The starting design is an antibody Fv directed at nitrogen regulatory protein P-II from Blautia. The structures and binding effects described here come from computation, and none has been measured. Residues are numbered sequentially along each chain.

Target: MKEIIAIIRPSMVEDTKKALEAVGLPAFTGRKVVGRGKAAVNITQSNLTMVKSDMVPKRMFIIAVKDEDVDKVIHAVTLVNSTGMPGDGRIFVLPITDTYRISAGRKL

Starting design: VH: EVQLVESGAEVVKPGASVKMSCKASGYTFTYYLMHWIKQTPGQGLEWIGAIHPIIGLISYTQKFKVKATLTSDKSSSTAYMQLSSLTSEDSAVYFCARSPEGNRRLIAYWGQGTSVTVSS VL: DIVMTQSPASLTVSLGQRATISCRASKSIYKSDYNYLHWYQQRPGQPPKLLIYLASNLASGVPARFNGSGSGTDFTLNIHPVEEEDAATYYCQHDEVLKYTFGSGTKLEIK

The predicted pose of the binder on its target:
Amino acid sequence: MKEIIAIIRPSMVEDTKKALEAVGLPAFTGRKVVGRGKAAVNITQSNLTMVKSDMVPKRMFIIAVKDEDVDKVIHAVTLVNSTGMPGDGRIFVLPITDTYRISAGRKL
Amino acid sequence: EVQLVESGAEVVKPGASVKMSCKASGYTFTYYLMHWIKQTPGQGLEWIGAIHPIIGLISYTQKFKVKATLTSDKSSSTAYMQLSSLTSEDSAVYFCARSPEGNRRLIAYWGQGTSVTVSS
Amino acid sequence: DIVMTQSPASLTVSLGQRATISCRASKSIYKSDYNYLHWYQQRPGQPPKLLIYLASNLASGVPARFNGSGSGTDFTLNIHPVEEEDAATYYCQHDEVLKYTFGSGTKLEIK
């Protein structure tokens, strides 16, 4: 099995969920994160003041899949999130040594 | 260089089926959606649907779900569209098209079009 | 579903003048910091050619006399100065993931 970590724009979450559902791989764990790029970006604060920040809001998807399904996930996420503009995101693919189902208490 | 070469013009009778092809070269065929678009003479463009060869995703506009069938052959880098139960309303030019490298959703590279004429 | 309405259906413009083509979406298409609205040019006997993507970005090789603008529901393609080779039909197009909608087209003629 592989763990896929996709870091994407917060506004693309729903479209990414739909793409994963469409390829039959809807399961994921998500969380809000912040990312640091190569250069600071301008952020408008609540007082309407423009400031530079080196941390940008992102969403992280954690997806565990069989090796044979890795390409489906990569292409589904890329399909939605590839705009050619800065901030499209990044995908990491990591091996999973073992997995266990908590409800059954046994190895998968 | 990206190239999409569509099959030649078809003249067919009402009630028949036609299967057209789109042969791709100059890129990795399996990495991109292949779109199909209908153009009626004097009318606008209509998106028929798309197929993603590697993930097996197929999507159609509702109007075309029964009319059109999209397939692909990875070994020949060729996408196919079959139109069934043809009527005069199916007489059109049919394009295949795909996205550029940096935007997988944008339609940028188009074939030359396949003309279909349905006539008795 | 989002409907894309273009106006006018056709126009005739003198060489060197400004052509203005409008596209209206039935609801806002602004999403993820971008307007997912694209413009295509189709010369007679040719496939469509991408001119402008994400409302205002010129595609590769497109002359600066083409300008896209607008946001939300109302979008404009401007051509200034108009040249002979600009005689074509122009389409706007909205994209959603696996759902693509074209406008009805605007035919531009040069006199």

Heavy-chain CDR-H1 and CDR-H2 rest on a helical surface that includes target A22, V23, H75 and L79. CDR-H3 follows the end of one helix into a loop, hydrogen bonding to target V80 through G84. The light chain touches target S11, M12, V80 and M85, and light-chain K31 forms a salt bridge with target D15.

## Candidate 1

With heavy-chain H52R in CDR-H2 and light-chain L54A in CDR-L2, predicted binding is much weaker. In the parent, meaning the best design so far, the histidine packs against target H75 and the leucine against M85. The candidate has no reliable pose. A long, charged arginine may fit poorly and alanine may leave a gap, but their effects cannot be separated.

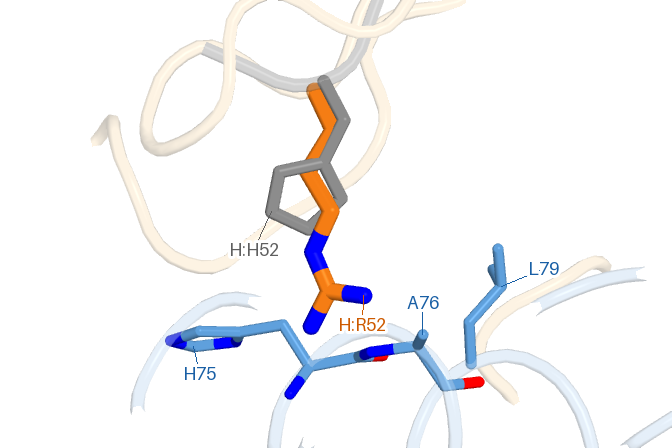
Heavy-chain H52R overlaid on the parent's pose near target H75, A76 and L79, with the old side chain gray, the new one orange and target residues blue. The close-ups each come from a single predicted structure, whose polar contacts are dashed; some don't hold up in repeat predictions, and the text doesn't count them.

## Candidate 2

Heavy-chain I54L, in CDR-H2, strengthens predicted binding and is carried forward. Isoleucine touches target D71 and H75, whereas leucine here touches only H75. The contacts do not explain the gain, though leucine's different branching may sit more comfortably against the helix.

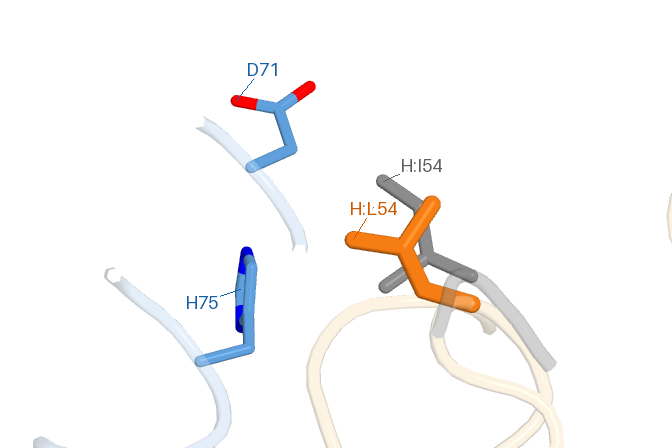
Heavy-chain I54L beside target D71 and H75.

## Candidate 3

Light-chain S32Q, in CDR-L1, leaves predicted binding about the same, so the parent stays. Serine's hydrogen bond to target S11 gives way to packing by the longer glutamine, suggesting that this bond is replaceable.

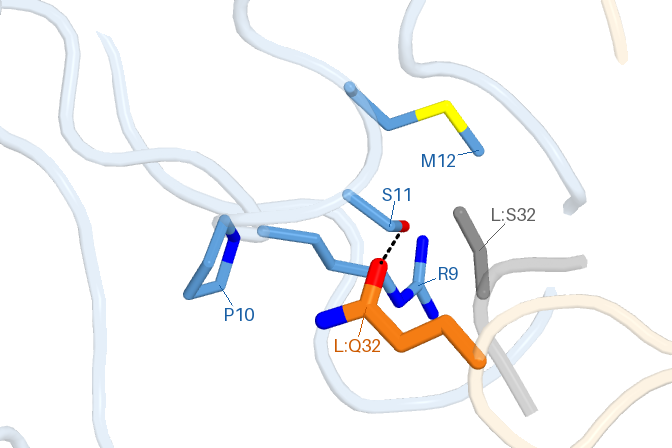
Light-chain S32Q with target R9, P10, S11 and M12.

## Candidate 4

Predicted binding is far weaker with heavy-chain I55D and light-chain Y36T, and both are dropped. The parent's CDR-H2 isoleucine nestles among target V23, K72, H75 and A76, while its CDR-L1 tyrosine lies against M12 and T83. No dependable pose emerges for the candidate. Burying aspartate in a largely nonpolar site is a plausible cost, although the threonine may also contribute.

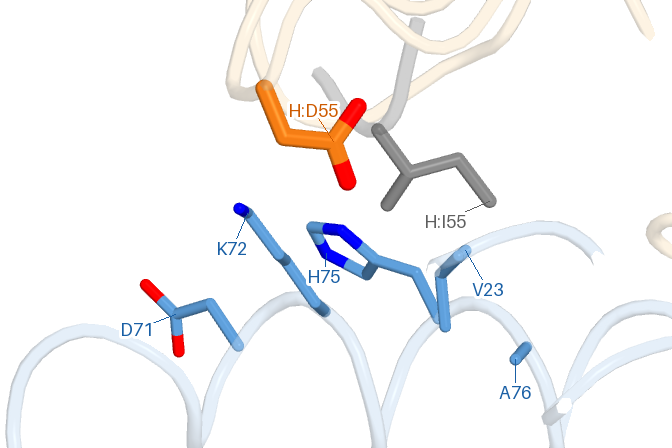
Heavy-chain I55D among target V23, D71, K72, H75 and A76.

## Candidate 5

Light-chain L54F makes little difference to predicted binding and is not kept. Phenylalanine retains leucine's contact with target M85 and adds T83, while light-chain Y34 gains a hydrogen bond to the target P86 backbone. Heavy-chain R104 loses a hydrogen bond to target S82, and heavy-chain R105 stops packing on V80, so gains and losses may cancel.

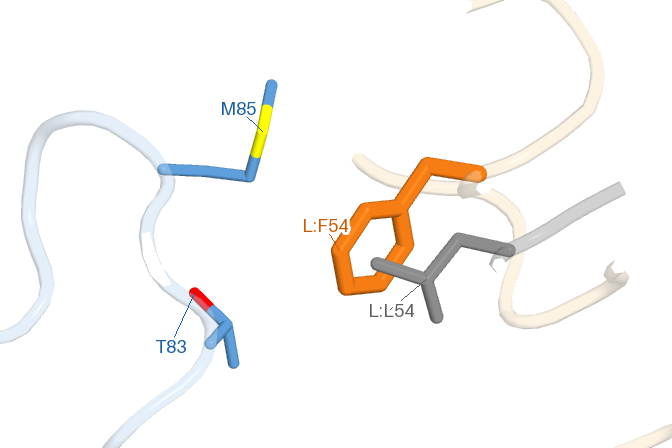
Light-chain L54F next to target T83 and M85.

## Candidate 6

Heavy-chain Y31W and R104Y together leave predicted binding essentially unchanged, and the parent stands. In CDR-H1, tryptophan meets target H75 as tyrosine does. In CDR-H3, the new tyrosine keeps arginine's packing on target T78 and S82 and adds L79, with less backbone hydrogen bonding to S82. Arginine's charge appears dispensable here.

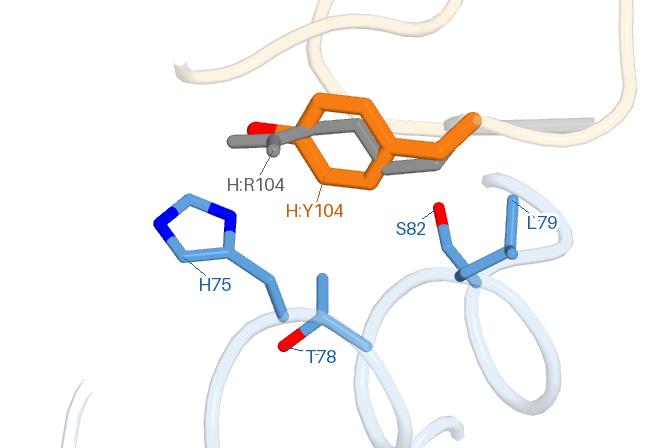
Heavy-chain R104Y with target H75, T78, L79 and S82.

## Candidate 7

Light-chain Y34R, in CDR-L1, weakens predicted binding and is set aside. Arginine still packs against target M85, but it brings a positive charge close to target R9, which probably repels it. Heavy-chain R105 also loses its hydrogen bond to the target V80 backbone.

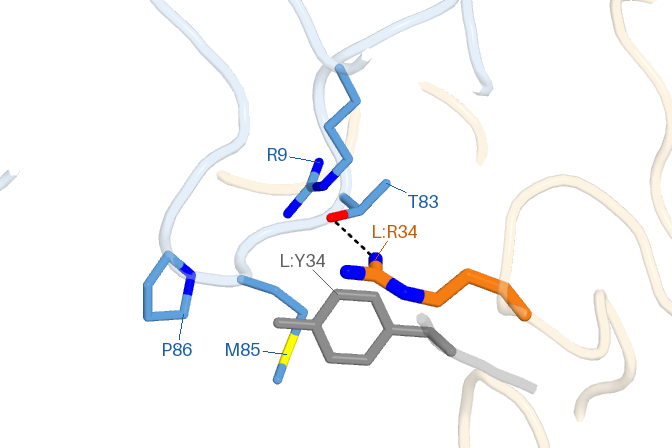
Light-chain Y34R near target R9, T83, M85 and P86.

## Candidate 8

Pairing heavy-chain L33Y with R105K gives weaker predicted binding, so neither is retained. In CDR-H1, leucine's packing on target L79 is replaced by tyrosine's packing and hydrogen bonding with H75. In CDR-H3, lysine touches target L79 but lacks arginine's packing and backbone bond at V80. Heavy-chain Y31 and L54 also lose target H75, and heavy-chain I55 loses V23. The bulkier tyrosine may displace its neighbours, but either edit could be responsible.

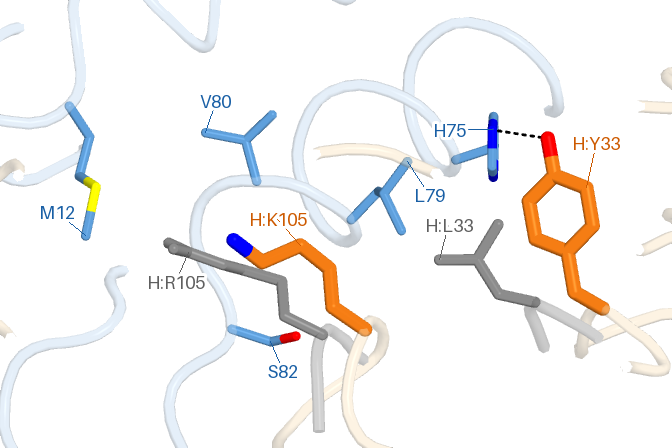
Heavy-chain R105K and L33Y with target M12, H75, L79, V80 and S82.

## Candidate 9

Predicted binding holds level with heavy-chain L33I and light-chain V97P, and the parent is unchanged. Isoleucine takes over leucine's contact with target L79, and the CDR-L3 proline reproduces valine's contacts with D15 and V80. Both sites seem to accept nonpolar residues of similar size.

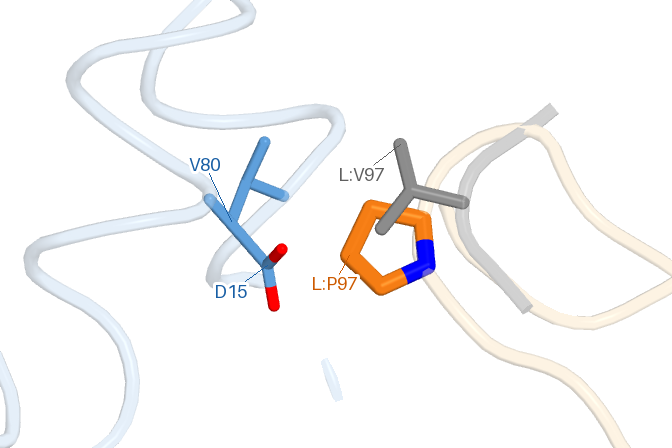
Light-chain V97P against target D15 and V80.

## Candidate 10

Heavy-chain N103S, in CDR-H3, has no clear effect on predicted binding and is not adopted. Like asparagine, serine packs on target T83 and hydrogen bonds with both S82 and T83, so a smaller polar residue appears sufficient. The hydrogen bond to target S11 passes from light-chain S32 to D33, and light-chain Y36 loses target T83.

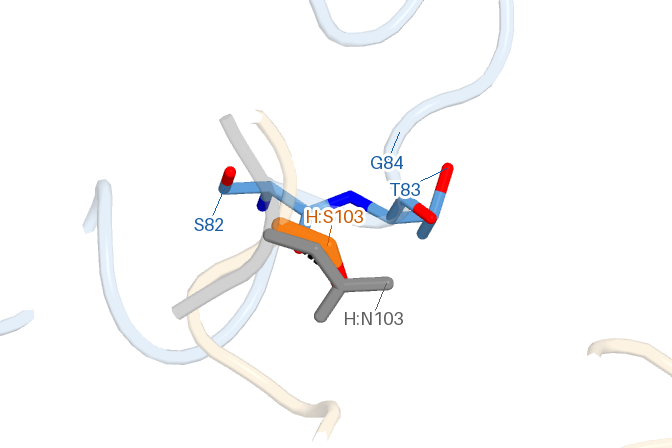
Heavy-chain N103S alongside target S82, T83 and G84.

## Candidate 11

Light-chain S32G and Y34H yield stronger predicted binding, and this candidate becomes the parent. Glycine gives up serine's hydrogen bond and only grazes target R9 and S11, while histidine preserves tyrosine's packing on M85. No added contact accounts for the gain. A more flexible CDR-L1 or a smaller, mostly neutral ring may help, but neither edit is tested alone.

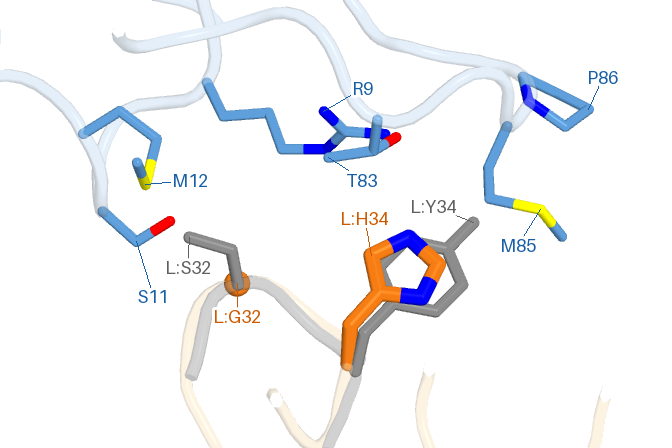
Light-chain Y34H and S32G with target R9, S11, M12, T83, M85 and P86.

## Candidate 12

Combining heavy-chain R104Y with light-chain V97F leaves predicted binding close to that of the parent, which stays. Tyrosine matches arginine's contacts with target T78, L79 and S82. Phenylalanine extends valine's footprint to target K18, A19 and L79. Light-chain D33 gains a salt bridge to target R9, and light-chain L54 reaches T83, but heavy-chain L57 loses target V23 and heavy-chain G102 its bond to S82. The broader contact brings no evident net benefit.

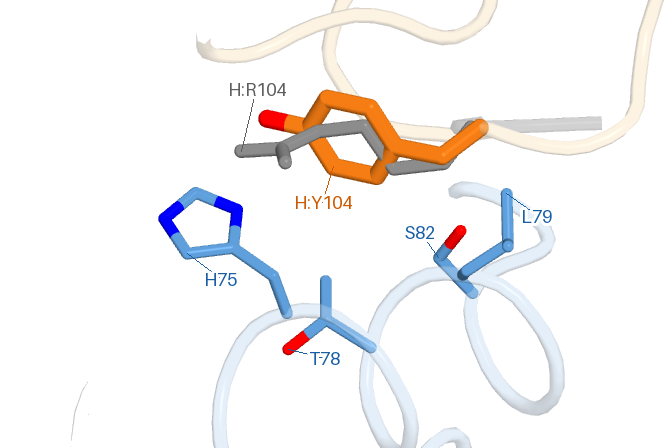
Heavy-chain R104Y beside target H75, T78, L79 and S82.

## Candidate 13

Heavy-chain I55A and R104F weaken predicted binding and are discarded. Alanine scarcely reaches the target V23, K72 and H75 surface that isoleucine covers. Phenylalanine keeps arginine's packing on target T78 and L79 and its backbone bond to S82, but no longer packs on S82. Heavy-chain L33 loses target L79, and heavy-chain G102 its bond to S82. Since tyrosine is tolerated at position 104, the shortened residue 55 is the likelier cause, though this is not isolated.

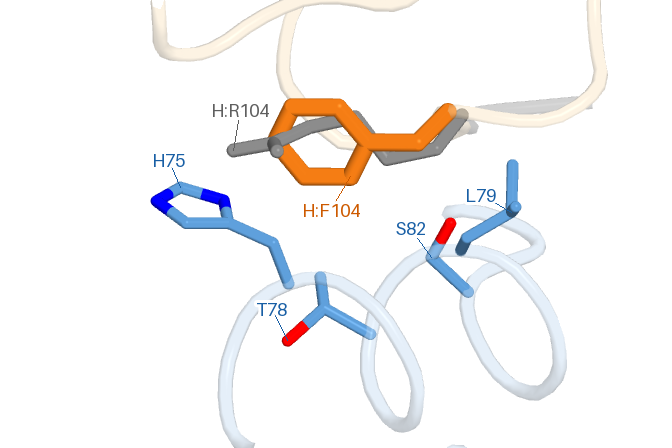
Heavy-chain R104F with target H75, T78, L79 and S82.

## Candidate 14

With heavy-chain L54D and the light-chain framework edit Y53W, predicted binding is weaker, and the parent remains. Aspartate forfeits leucine's packing on target H75 and places its negative charge near D71. Tryptophan packs against target M85, which tyrosine only brushes. CDR-H3 gains backbone bonds to target S82, but heavy-chain Y31, I55 and L57 lose target H75, A76 and V23, respectively. Repulsion at the helix may outweigh the gains.

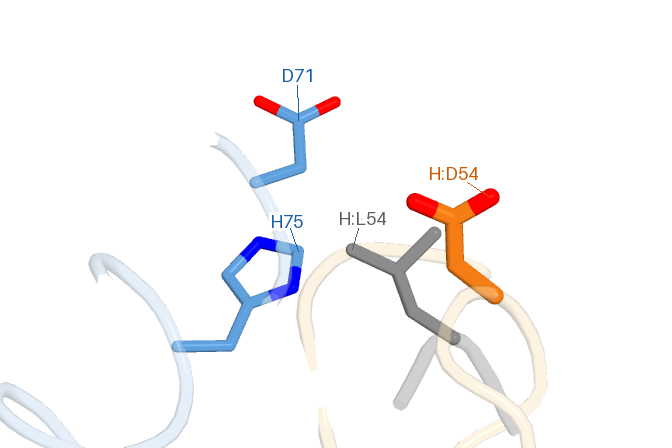
Heavy-chain L54D near target D71 and H75.

## Candidate 15

Light-chain Y36I makes predicted binding stronger and is kept. Tyrosine packs on target T83, whereas isoleucine has no persistent target contact. Light-chain D33 gains a salt bridge with target R9, and heavy-chain R105 a hydrogen bond to the target L79 backbone, while CDR-H3 sheds some contacts with S82 and V80. The benefit is probably indirect, with removal of the ring letting neighbouring loops settle differently.

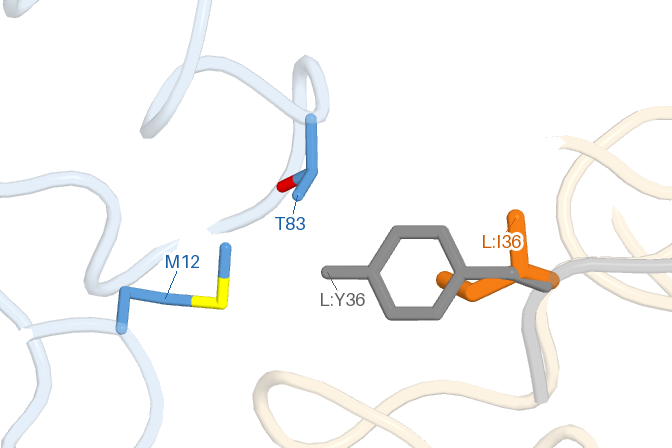
Light-chain Y36I with target M12 and T83.

## The final design and what the predictions favor

Candidate 15 is the best design overall, carrying heavy-chain I54L and light-chain S32G, Y34H and Y36I. Its predicted binding is much stronger than that of the starting design, and its interface is modelled with confidence.

Final design: VH: EVQLVESGAEVVKPGASVKMSCKASGYTFTYYLMHWIKQTPGQGLEWIGAIHPLIGLISYTQKFKVKATLTSDKSSSTAYMQLSSLTSEDSAVYFCARSPEGNRRLIAYWGQGTSVTVSS VL: DIVMTQSPASLTVSLGQRATISCRASKSIYKGDHNILHWYQQRPGQPPKLLIYLASNLASGVPARFNGSGSGTDFTLNIHPVEEEDAATYYCQHDEVLKYTFGSGTKLEIK

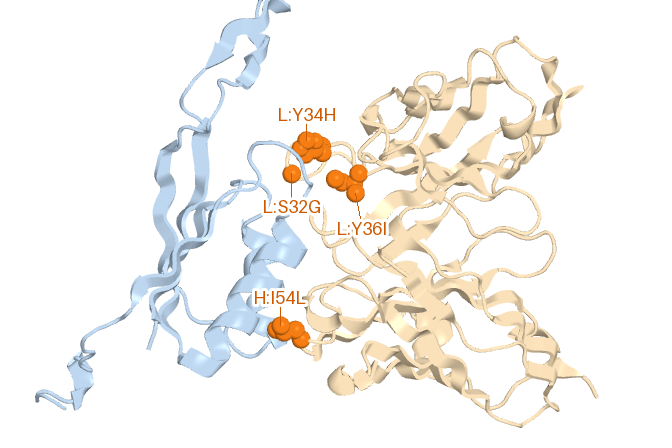
The final complex, with the target pale blue, the binder pale orange and the side chains that differ from the start shown as orange spheres.

The predictions favor nonpolar cover for the target helices around A22, V23, H75 and L79. In the heavy chain, this means an aromatic residue at 31, leucine or isoleucine at 33, leucine at 54 and 57, and isoleucine at 55, with H52 best left in place. CDR-H3 hydrogen bonds along target L79 to G84, using G102, a small polar residue at 103, arginine or tyrosine at 104, and R105.

In the light chain, the predictions favor K31 and D33 opposite target D15 and R9, nonpolar residues at 54 and 97 against target M85 and V80, and the compact combination of G32, H34 and I36. Positive charge near target R9 is best avoided. On the evidence of paired edits, so are aspartate at heavy-chain 54 or 55, a truncated side chain at 55, and tyrosine at heavy-chain 33 together with lysine at 105.